# Mutational analysis of a nanobody designed against a Vibrio DinB family protein

The starting design was a nanobody (VHH) modelled against a largely helical face of its target, a DinB family protein from Vibrio.

Target sequence: MPSSVTGAIEILNQGYEFLCSISDSDYLCSAKPHITSSIGEHTRHTLDLFHALITQEDLTVDYNTRRRGHAVENERTIALSEIQYVINWLKQVDPTLLSTAITIETEVSMNNQVFHSIPSNIEREITFAALHANHHYAMIKVIATFLEIQTCHAFGYAPTTASYLREQ

Starting nanobody: EVQLVESGGGLVQAGGSLRLFCAASGFTFSGVDVAWLRQAPGKRREWVALIFSDGKTVYAKSVKDRFTISRDNAKNTVSLQMNSLKPEDTAIYFCAKLGFEDGDYYASWGQGTQVTVSS

Predicted complex (target, then binder):
Amino acid sequence: MPSSVTGAIEILNQGYEFLCSISDSDYLCSAKPHITSSIGEHTRHTLDLFHALITQEDLTVDYNTRRRGHAVENERTIALSEIQYVINWLKQVDPTLLSTAITIETEVSMNNQVFHSIPSNIEREITFAALHANHHYAMIKVIATFLEIQTCHAFGYAPTTASYLREQ
Amino acid sequence: EVQLVESGGGLVQAGGSLRLFCAASGFTFSGVDVAWLRQAPGKRREWVALIFSDGKTVYAKSVKDRFTISRDNAKNTVSLQMNSLKPEDTAIYFCAKLGFEDGDYYASWGQGTQVTVSS
Repeated sequence: MPSSVTGAIEILNQGYEFLCSISDSDYLCSAKPHITSSIGEHTRHTLDLFHALITQEDLTVDYNTRRRGHAVENERTIALSEIQYVINWLKQVDPTLLSTAITIETEVSMNNQVFHSIPSNIEREITFAALHANHHYAMIKVIATFLEIQTCHAFGYAPTTASYLREQ
Repeated sequence: EVQLVESGGGLVQAGGSLRLFCAASGFTFSGVDVAWLRQAPGKRREWVALIFSDGKTVYAKSVKDRFTISRDNAKNTVSLQMNSLKPEDTAIYFCAKLGFEDGDYYASWGQGTQVTVSS
């Protein structure tokens, strides 16, 4: 299994283990007024990018379609199930297809609705979706800290941060 | 024609046990994740147990070590063994199928079975 795919699975397992460790009520919590989004909303953001990869058609991945209000935002158990589904999908990816060229549809402007089509490949987007998950785990860790919910020490660390800490 | 039917509910004294069953028609459990959830009157729905297609299990903290979820793929059923029952376990219990269908990740539920725990 390519290291990029193994790395994505490792990152998804961090999220899985964290969600196993909290309650359904914790999942719905935010740290208002500091952070208005819930742990569940950040989890949905993470899963939306992988969902776009899994459901792509005609080699086009549309990151603009978001599942806002989807049950995964509110149901921790659905999120646990979907994370394992994504992990199993990653395990079944044919390594010879990782370099497959694809087109990404994404909104690129903060001030106006401007969509852009960007060339990429499957492996690059698997890696992007995984690192995007680290961003949301960092936000979840901040929420958890305000709410006194425990996280494992390394939760939310990017791979480069984990490597730096091992060298100390 | 996908249906989930819960059974095994009833009235039981605190400290007692019940076993709930979930039967599927129109599909097989062997390839899907299954959960039990519960809802007491006037309260939010609460997930209590999840069993993955590979047999791994996850439990809510409130029921861990008292409840056991299991699957029997040969009989196409999932069950919930509930031990050391408490009055706060009183609820309608629902079986839920979880999985990828028609381009999205879904959950679907049965009608539920009532569990009442008397003090």

Residues are numbered sequentially along each chain, without an antibody numbering scheme. All structures and changes in binding were computed rather than measured.

In the binder's CDR3, Tyr105 lay against target Ser81, Glu82 and Tyr85, and hydrogen-bonded to Ser81 and, through its backbone, to His70. Binder Phe100 rested on target Thr55 and Tyr85, while binder Asp104 formed a salt bridge with target Arg67. In CDR2, Leu50 and Phe52 covered a patch around target Leu80. The framework also took part, setting Trp47 against target Thr77 and Ile78 and pairing Arg45 with target Glu75. All mutations below were in the binder.

## 1. L50S, L98T and Y105H

The L50S, L98T and Y105H variant was predicted to bind more weakly than the starting design, the initial running best. Leu50 had contacted target Thr77 and Leu80, and both Leu98 and Tyr105 had met target Ser81. The variant could not be placed reliably, but smaller, more polar side chains plausibly covered this helix less well.

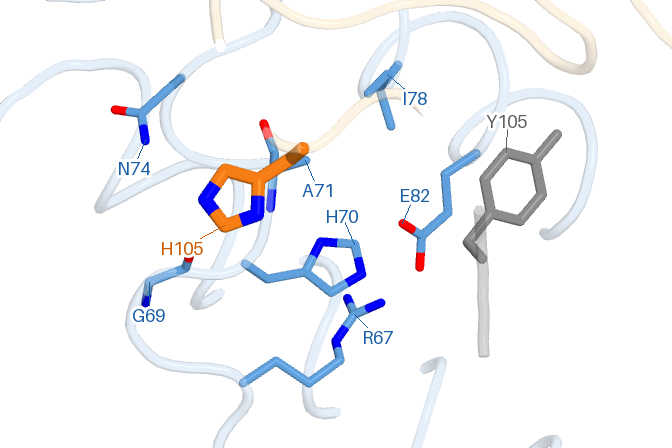
Y105H is overlaid on the earlier pose near target His70, Ile78 and Glu82, with the old side chain gray, the new one orange and target residues blue. Each close-up shows one of several predicted models, with close polar atoms joined by dashes; some don't hold up in repeat predictions, and the text doesn't count them.

## 2. F100V, D104E and Y105L

F100V, D104E and Y105L yielded a binder expected to grip the target less firmly than the running best. Both rings that had met target Tyr85 were removed, and the acid paired with target Arg67 was lengthened. No dependable pose emerged, and the three effects could not be separated.

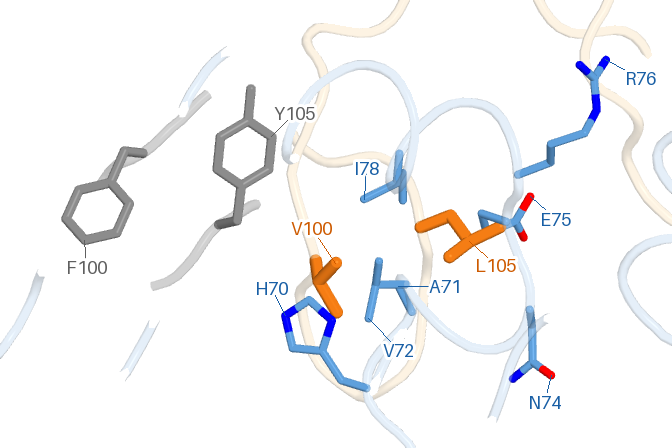
Y105L and F100V are overlaid on the earlier pose, with target His70, Glu75 and Ile78.

## 3. Y105G

The predicted result for Y105G was a loss of binding. The new contacts were uncertain, but glycine has no side chain to replace the ring against target Ser81, Glu82 and Tyr85. It may also have made CDR3 more flexible.

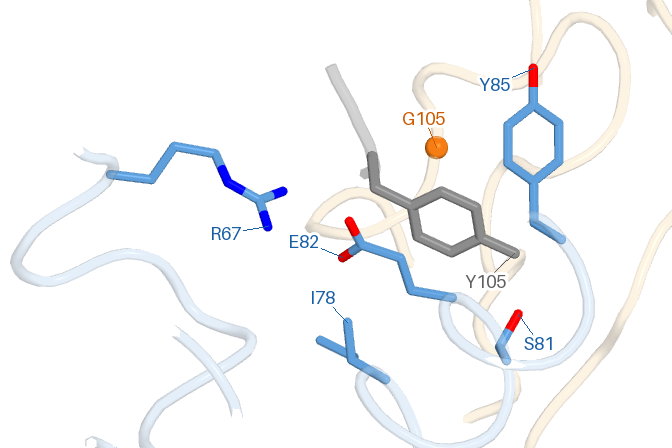
Y105G is overlaid on the earlier pose near target Ser81, Glu82 and Tyr85.

## 4. G31S

In the G31S variant, modelled recognition of the target was poorer than in the running best. Gly31, in CDR1, had no persistent target contact, and the variant had no well-defined pose, so contacts did not explain the loss. Glycine may have allowed a loop shape less accessible to serine.

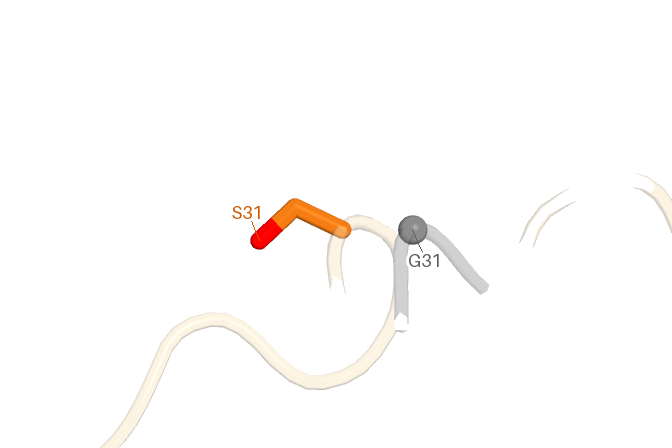
G31S is shown, with no target residue close enough to draw.

## 5. V34T and F52L

The V34T and F52L variant was predicted to bind more weakly than the running best. Val34, in CDR1, had made no lasting contact, whereas Phe52 had lain against target Tyr16, Leu80, Ser81 and Gln84. Losing that ring was a plausible cause, although the complex was uncertain and V34T could have contributed.

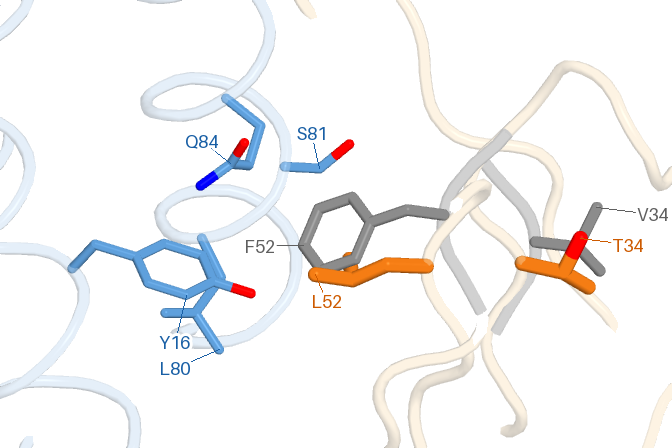
F52L and V34T are shown with target Tyr16, Leu80, Ser81 and Gln84.

## 6. L50I, F52V and F100V

L50I, F52V and F100V gave a binder computed to hold the target less firmly than the running best. The original residues had covered the patches around target Leu80 and Tyr85. Their β-branched replacements remained hydrophobic, suggesting that size and shape also mattered, though no trustworthy pose was available to check this.

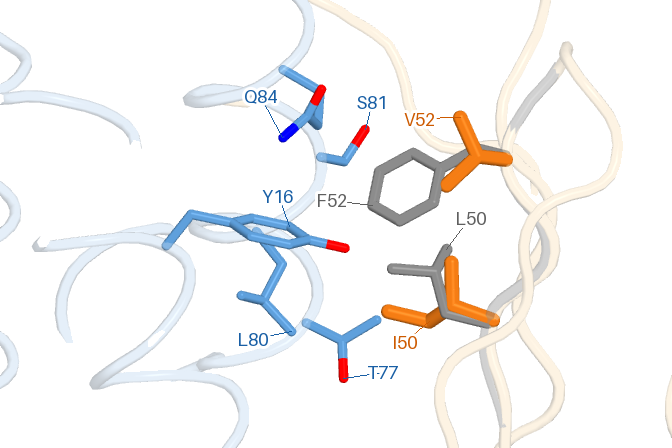
F52V and L50I are overlaid on the earlier pose near target Tyr16, Thr77 and Leu80.

## 7. F100I

For F100I, the prediction was a loss of binding. Phe100 had contacted target Thr55 and Tyr85, while the isoleucine's contacts could not be assigned. A flat aromatic ring probably suited the target tyrosine better than a branched aliphatic chain did.

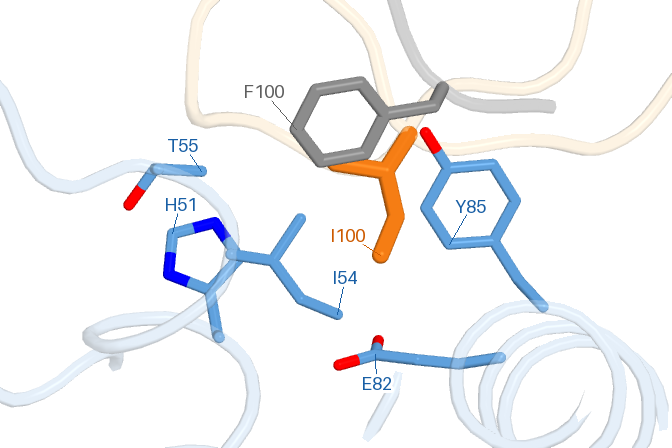
F100I is shown with target Ile54, Thr55 and Tyr85.

## 8. L50Y and Y105S

With L50Y and Y105S, predicted recognition fell below that of the running best. The binding geometry was unresolved. Tyrosine at position 50 might have crowded target Thr77 and Leu80, and serine at 105 was probably too short to span target Ser81, Glu82 and Tyr85.

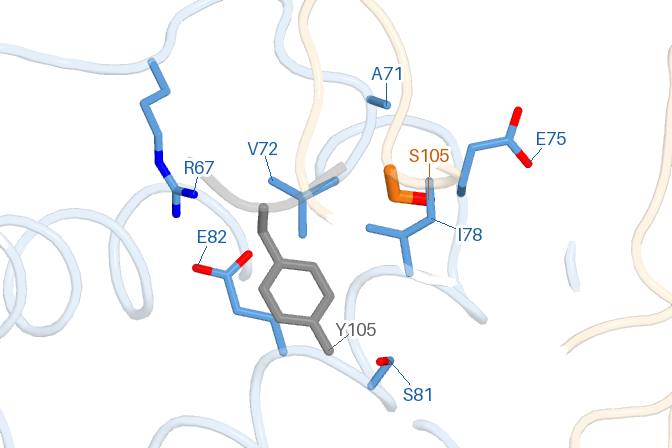
Y105S is overlaid on the earlier pose near target Ile78, Ser81 and Glu82.

## 9. F52M

The F52M variant was expected to bind more weakly than the running best. It settled into no reliable pose. Methionine is hydrophobic but flexible, so the patch at target Tyr16, Leu80 and Gln84 appeared to prefer a rigid ring.

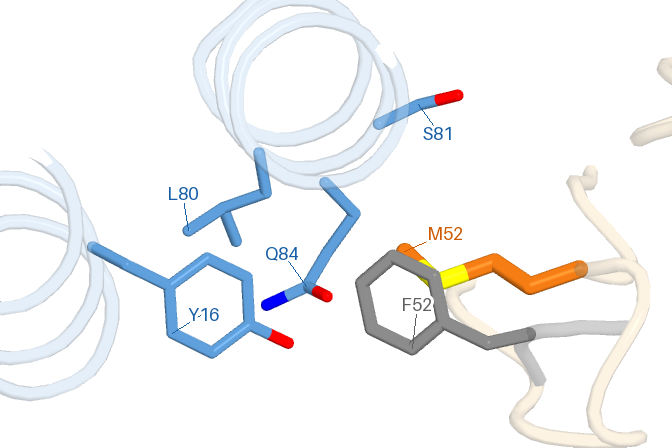
F52M is shown with target Tyr16, Leu80, Ser81 and Gln84.

## 10. Y105E

Y105E yielded a binder with a looser predicted grip than the running best. The mutation removed the aromatic ring and introduced a negative charge at a position that had contacted target Glu82. Lost packing, perhaps compounded by repulsion, was a reasonable inference, although the new contacts were unknown. The starting design remained the running best.

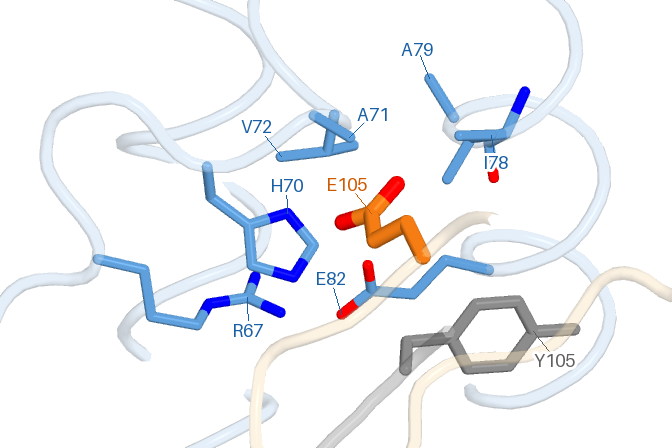
Y105E is overlaid on the earlier pose near target Arg67, His70 and Glu82.

## 11. S53I, D54S and Y106S

The predicted result for S53I, D54S and Y106S was a gain in binding. Neither the two CDR2 positions nor position 106 in CDR3 touched the target consistently, before or after mutation.

Elsewhere, binder Arg44 gained contact with target Leu28, and binder Glu46 approached the like-charged target Asp24. Packing was lost between binder Phe52 and target Leu80, and between binder Val58 and target Cys20. These mixed shifts did not explain the gain, which may have arisen through loop conformation. All three mutations were carried forward.

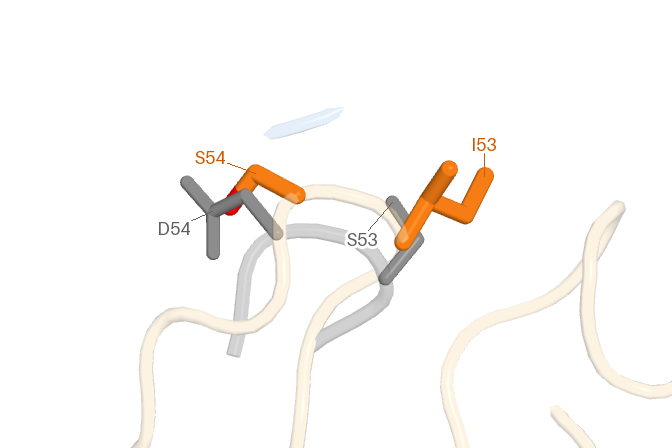
S53I and D54S are shown, with no target residue close enough to draw.

## 12. D33S, L50N and F52Y

In the D33S, L50N and F52Y variant, computed recognition was far poorer than in the new running best. Asp33, in CDR1, had hydrogen-bonded to target Ser81. Leu50 had only grazed the same helix, and Phe52 had met target Tyr16 and Gln84. No credible complex was obtained. Losing the hydrogen bond or burying new polar groups could each have been costly.

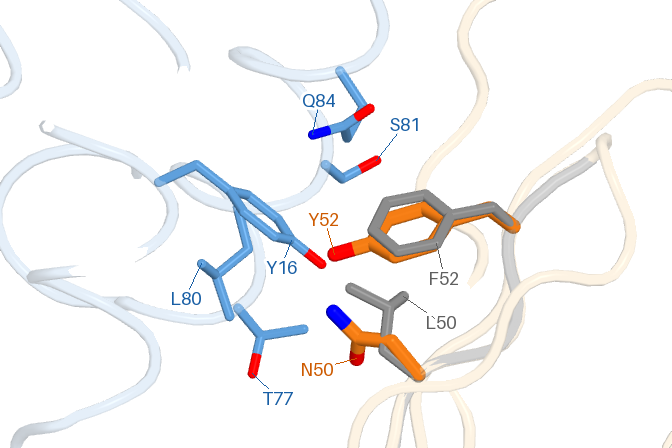
F52Y and L50N are overlaid on the earlier pose near target Tyr16, Leu80 and Gln84.

## 13. V58A and L98I

The V58A and L98I variant was predicted to bind more strongly than the running best. In CDR2, Ala58 only brushed target Tyr16 and Cys20, as valine had. In CDR3, Ile98 kept leucine's contacts with target Ile78 and Ser81 and added Thr77.

Binder Trp47, Phe52 and Lys56 also gained packing against target Cys20, Leu80 and Tyr16, respectively, suggesting a closer fit. Both mutations were carried forward.

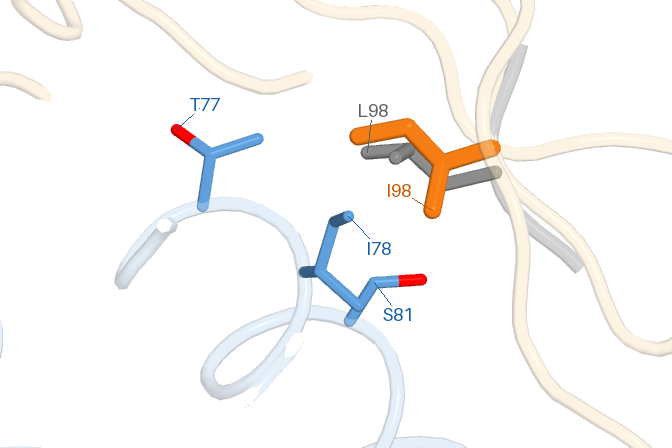
L98I is shown with target Thr77, Ile78 and Ser81.

## 14. F52M and Y105N

F52M and Y105N produced a binder expected to grip far less firmly than the running best. Phe52 had covered target Tyr16, Leu80 and Gln84, and Tyr105 had covered target Ile78, Ser81, Glu82 and Tyr85. The variant's placement was uncertain, but the large loss agreed with the single mutations that had removed either ring.

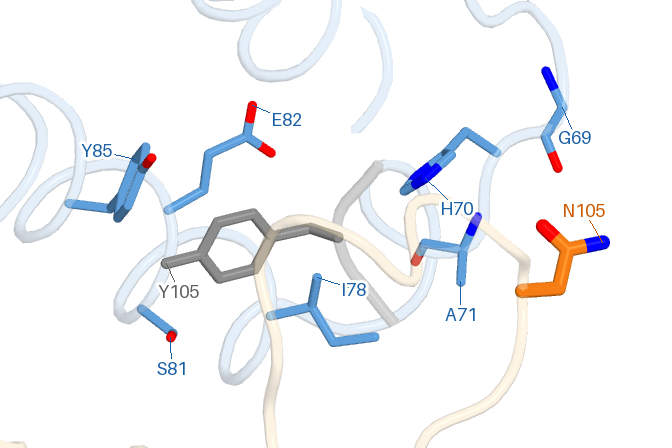
Y105N is overlaid on the earlier pose near target His70, Ser81, Glu82 and Tyr85.

## 15. I98L

For the reversion I98L, the prediction was a gain in binding. Leucine touched target Thr77, Ile78 and Ser81, just as isoleucine had, and binder Phe52 lost its packing against target Leu80, so the contacts offered no clear reason.

This variant became the running best. It differed from variant 11 only by V58A, which pointed to Ala58 as the source of the gain in variant 13.

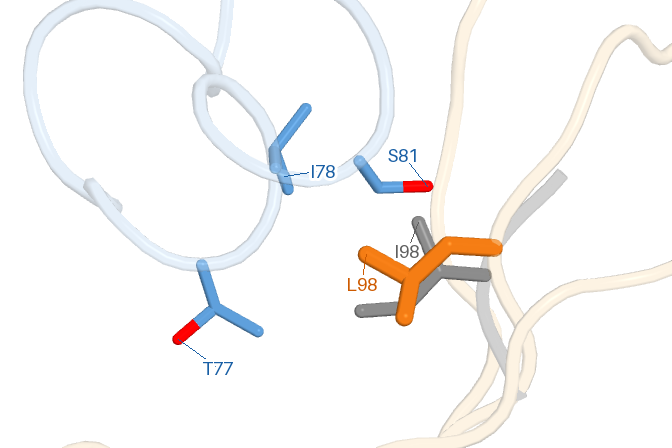
I98L is shown with target Thr77, Ile78 and Ser81.

## 16. G31Y, K56R and Y105F

With G31Y, K56R and Y105F, modelled recognition was poorer than in the running best. Position 31 still made no stable contact. Arg56, in CDR2, kept lysine's contact with target Tyr16 and added a salt bridge to Glu17 and a hydrogen bond to Gln84.

Binder Phe105 preserved the ring packing and the backbone bond to target His70, but lost the hydrogen bonds to target Ser81. Removing the tyrosine hydroxyl may have outweighed the arginine's new contacts, although none of these mutations was tested alone.

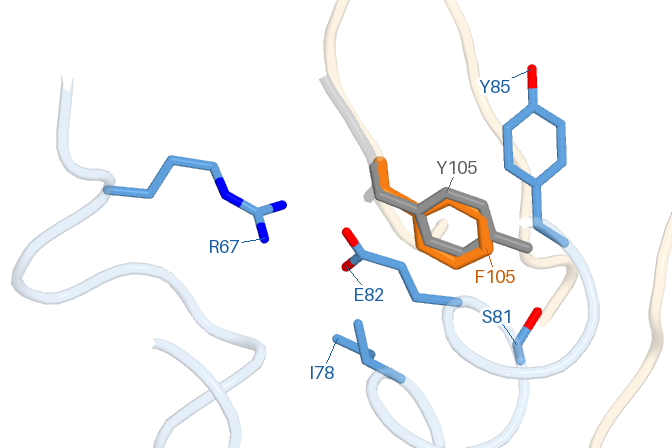
Y105F is shown with target Ser81, Glu82 and Tyr85.

## Final design and target preferences

Variant 15 was the best overall. It carried S53I, D54S, V58A and Y106S, had a confidently modelled interface, and was predicted to bind far better than the starting design.

Final nanobody: EVQLVESGGGLVQAGGSLRLFCAASGFTFSGVDVAWLRQAPGKRREWVALIFISGKTAYAKSVKDRFTISRDNAKNTVSLQMNSLKPEDTAIYFCAKLGFEDGDYSASWGQGTQVTVSS

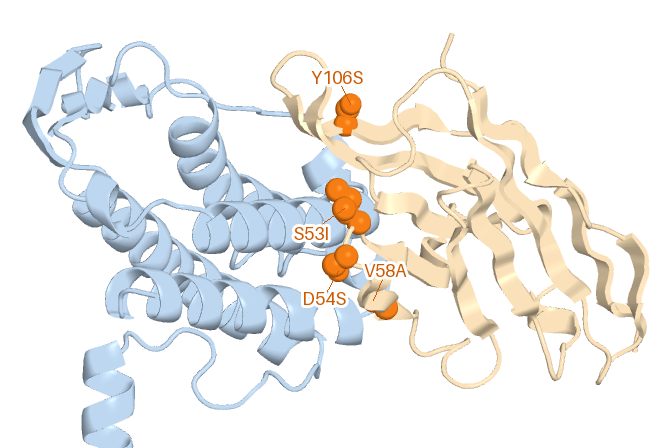
The final complex is shown with the target pale blue, the binder pale orange and side chains that differ from the start as orange spheres.

The predictions favored three aromatic residues on the binder: Phe52 against target Tyr16 and Gln84, Phe100 against target Thr55 and Tyr85, and Tyr105 both packing and hydrogen-bonding at target Ser81. They preferred leucine to isoleucine at position 98, alanine to valine at 58, and Ile53, Ser54 and Ser106 as a group.

The favored interface also retained binder Asp33, Arg45 and Asp104 as polar partners for target Ser81, Glu75 and Arg67, respectively, with binder Trp47 and Leu50 covering target Leu80. None of these binder residues was mutated alone.

The predictions disfavored smaller, aliphatic or charged replacements for the three rings, as well as serine at position 31. Overall, they favored keeping the aromatic contacts and adjusting the residues around them.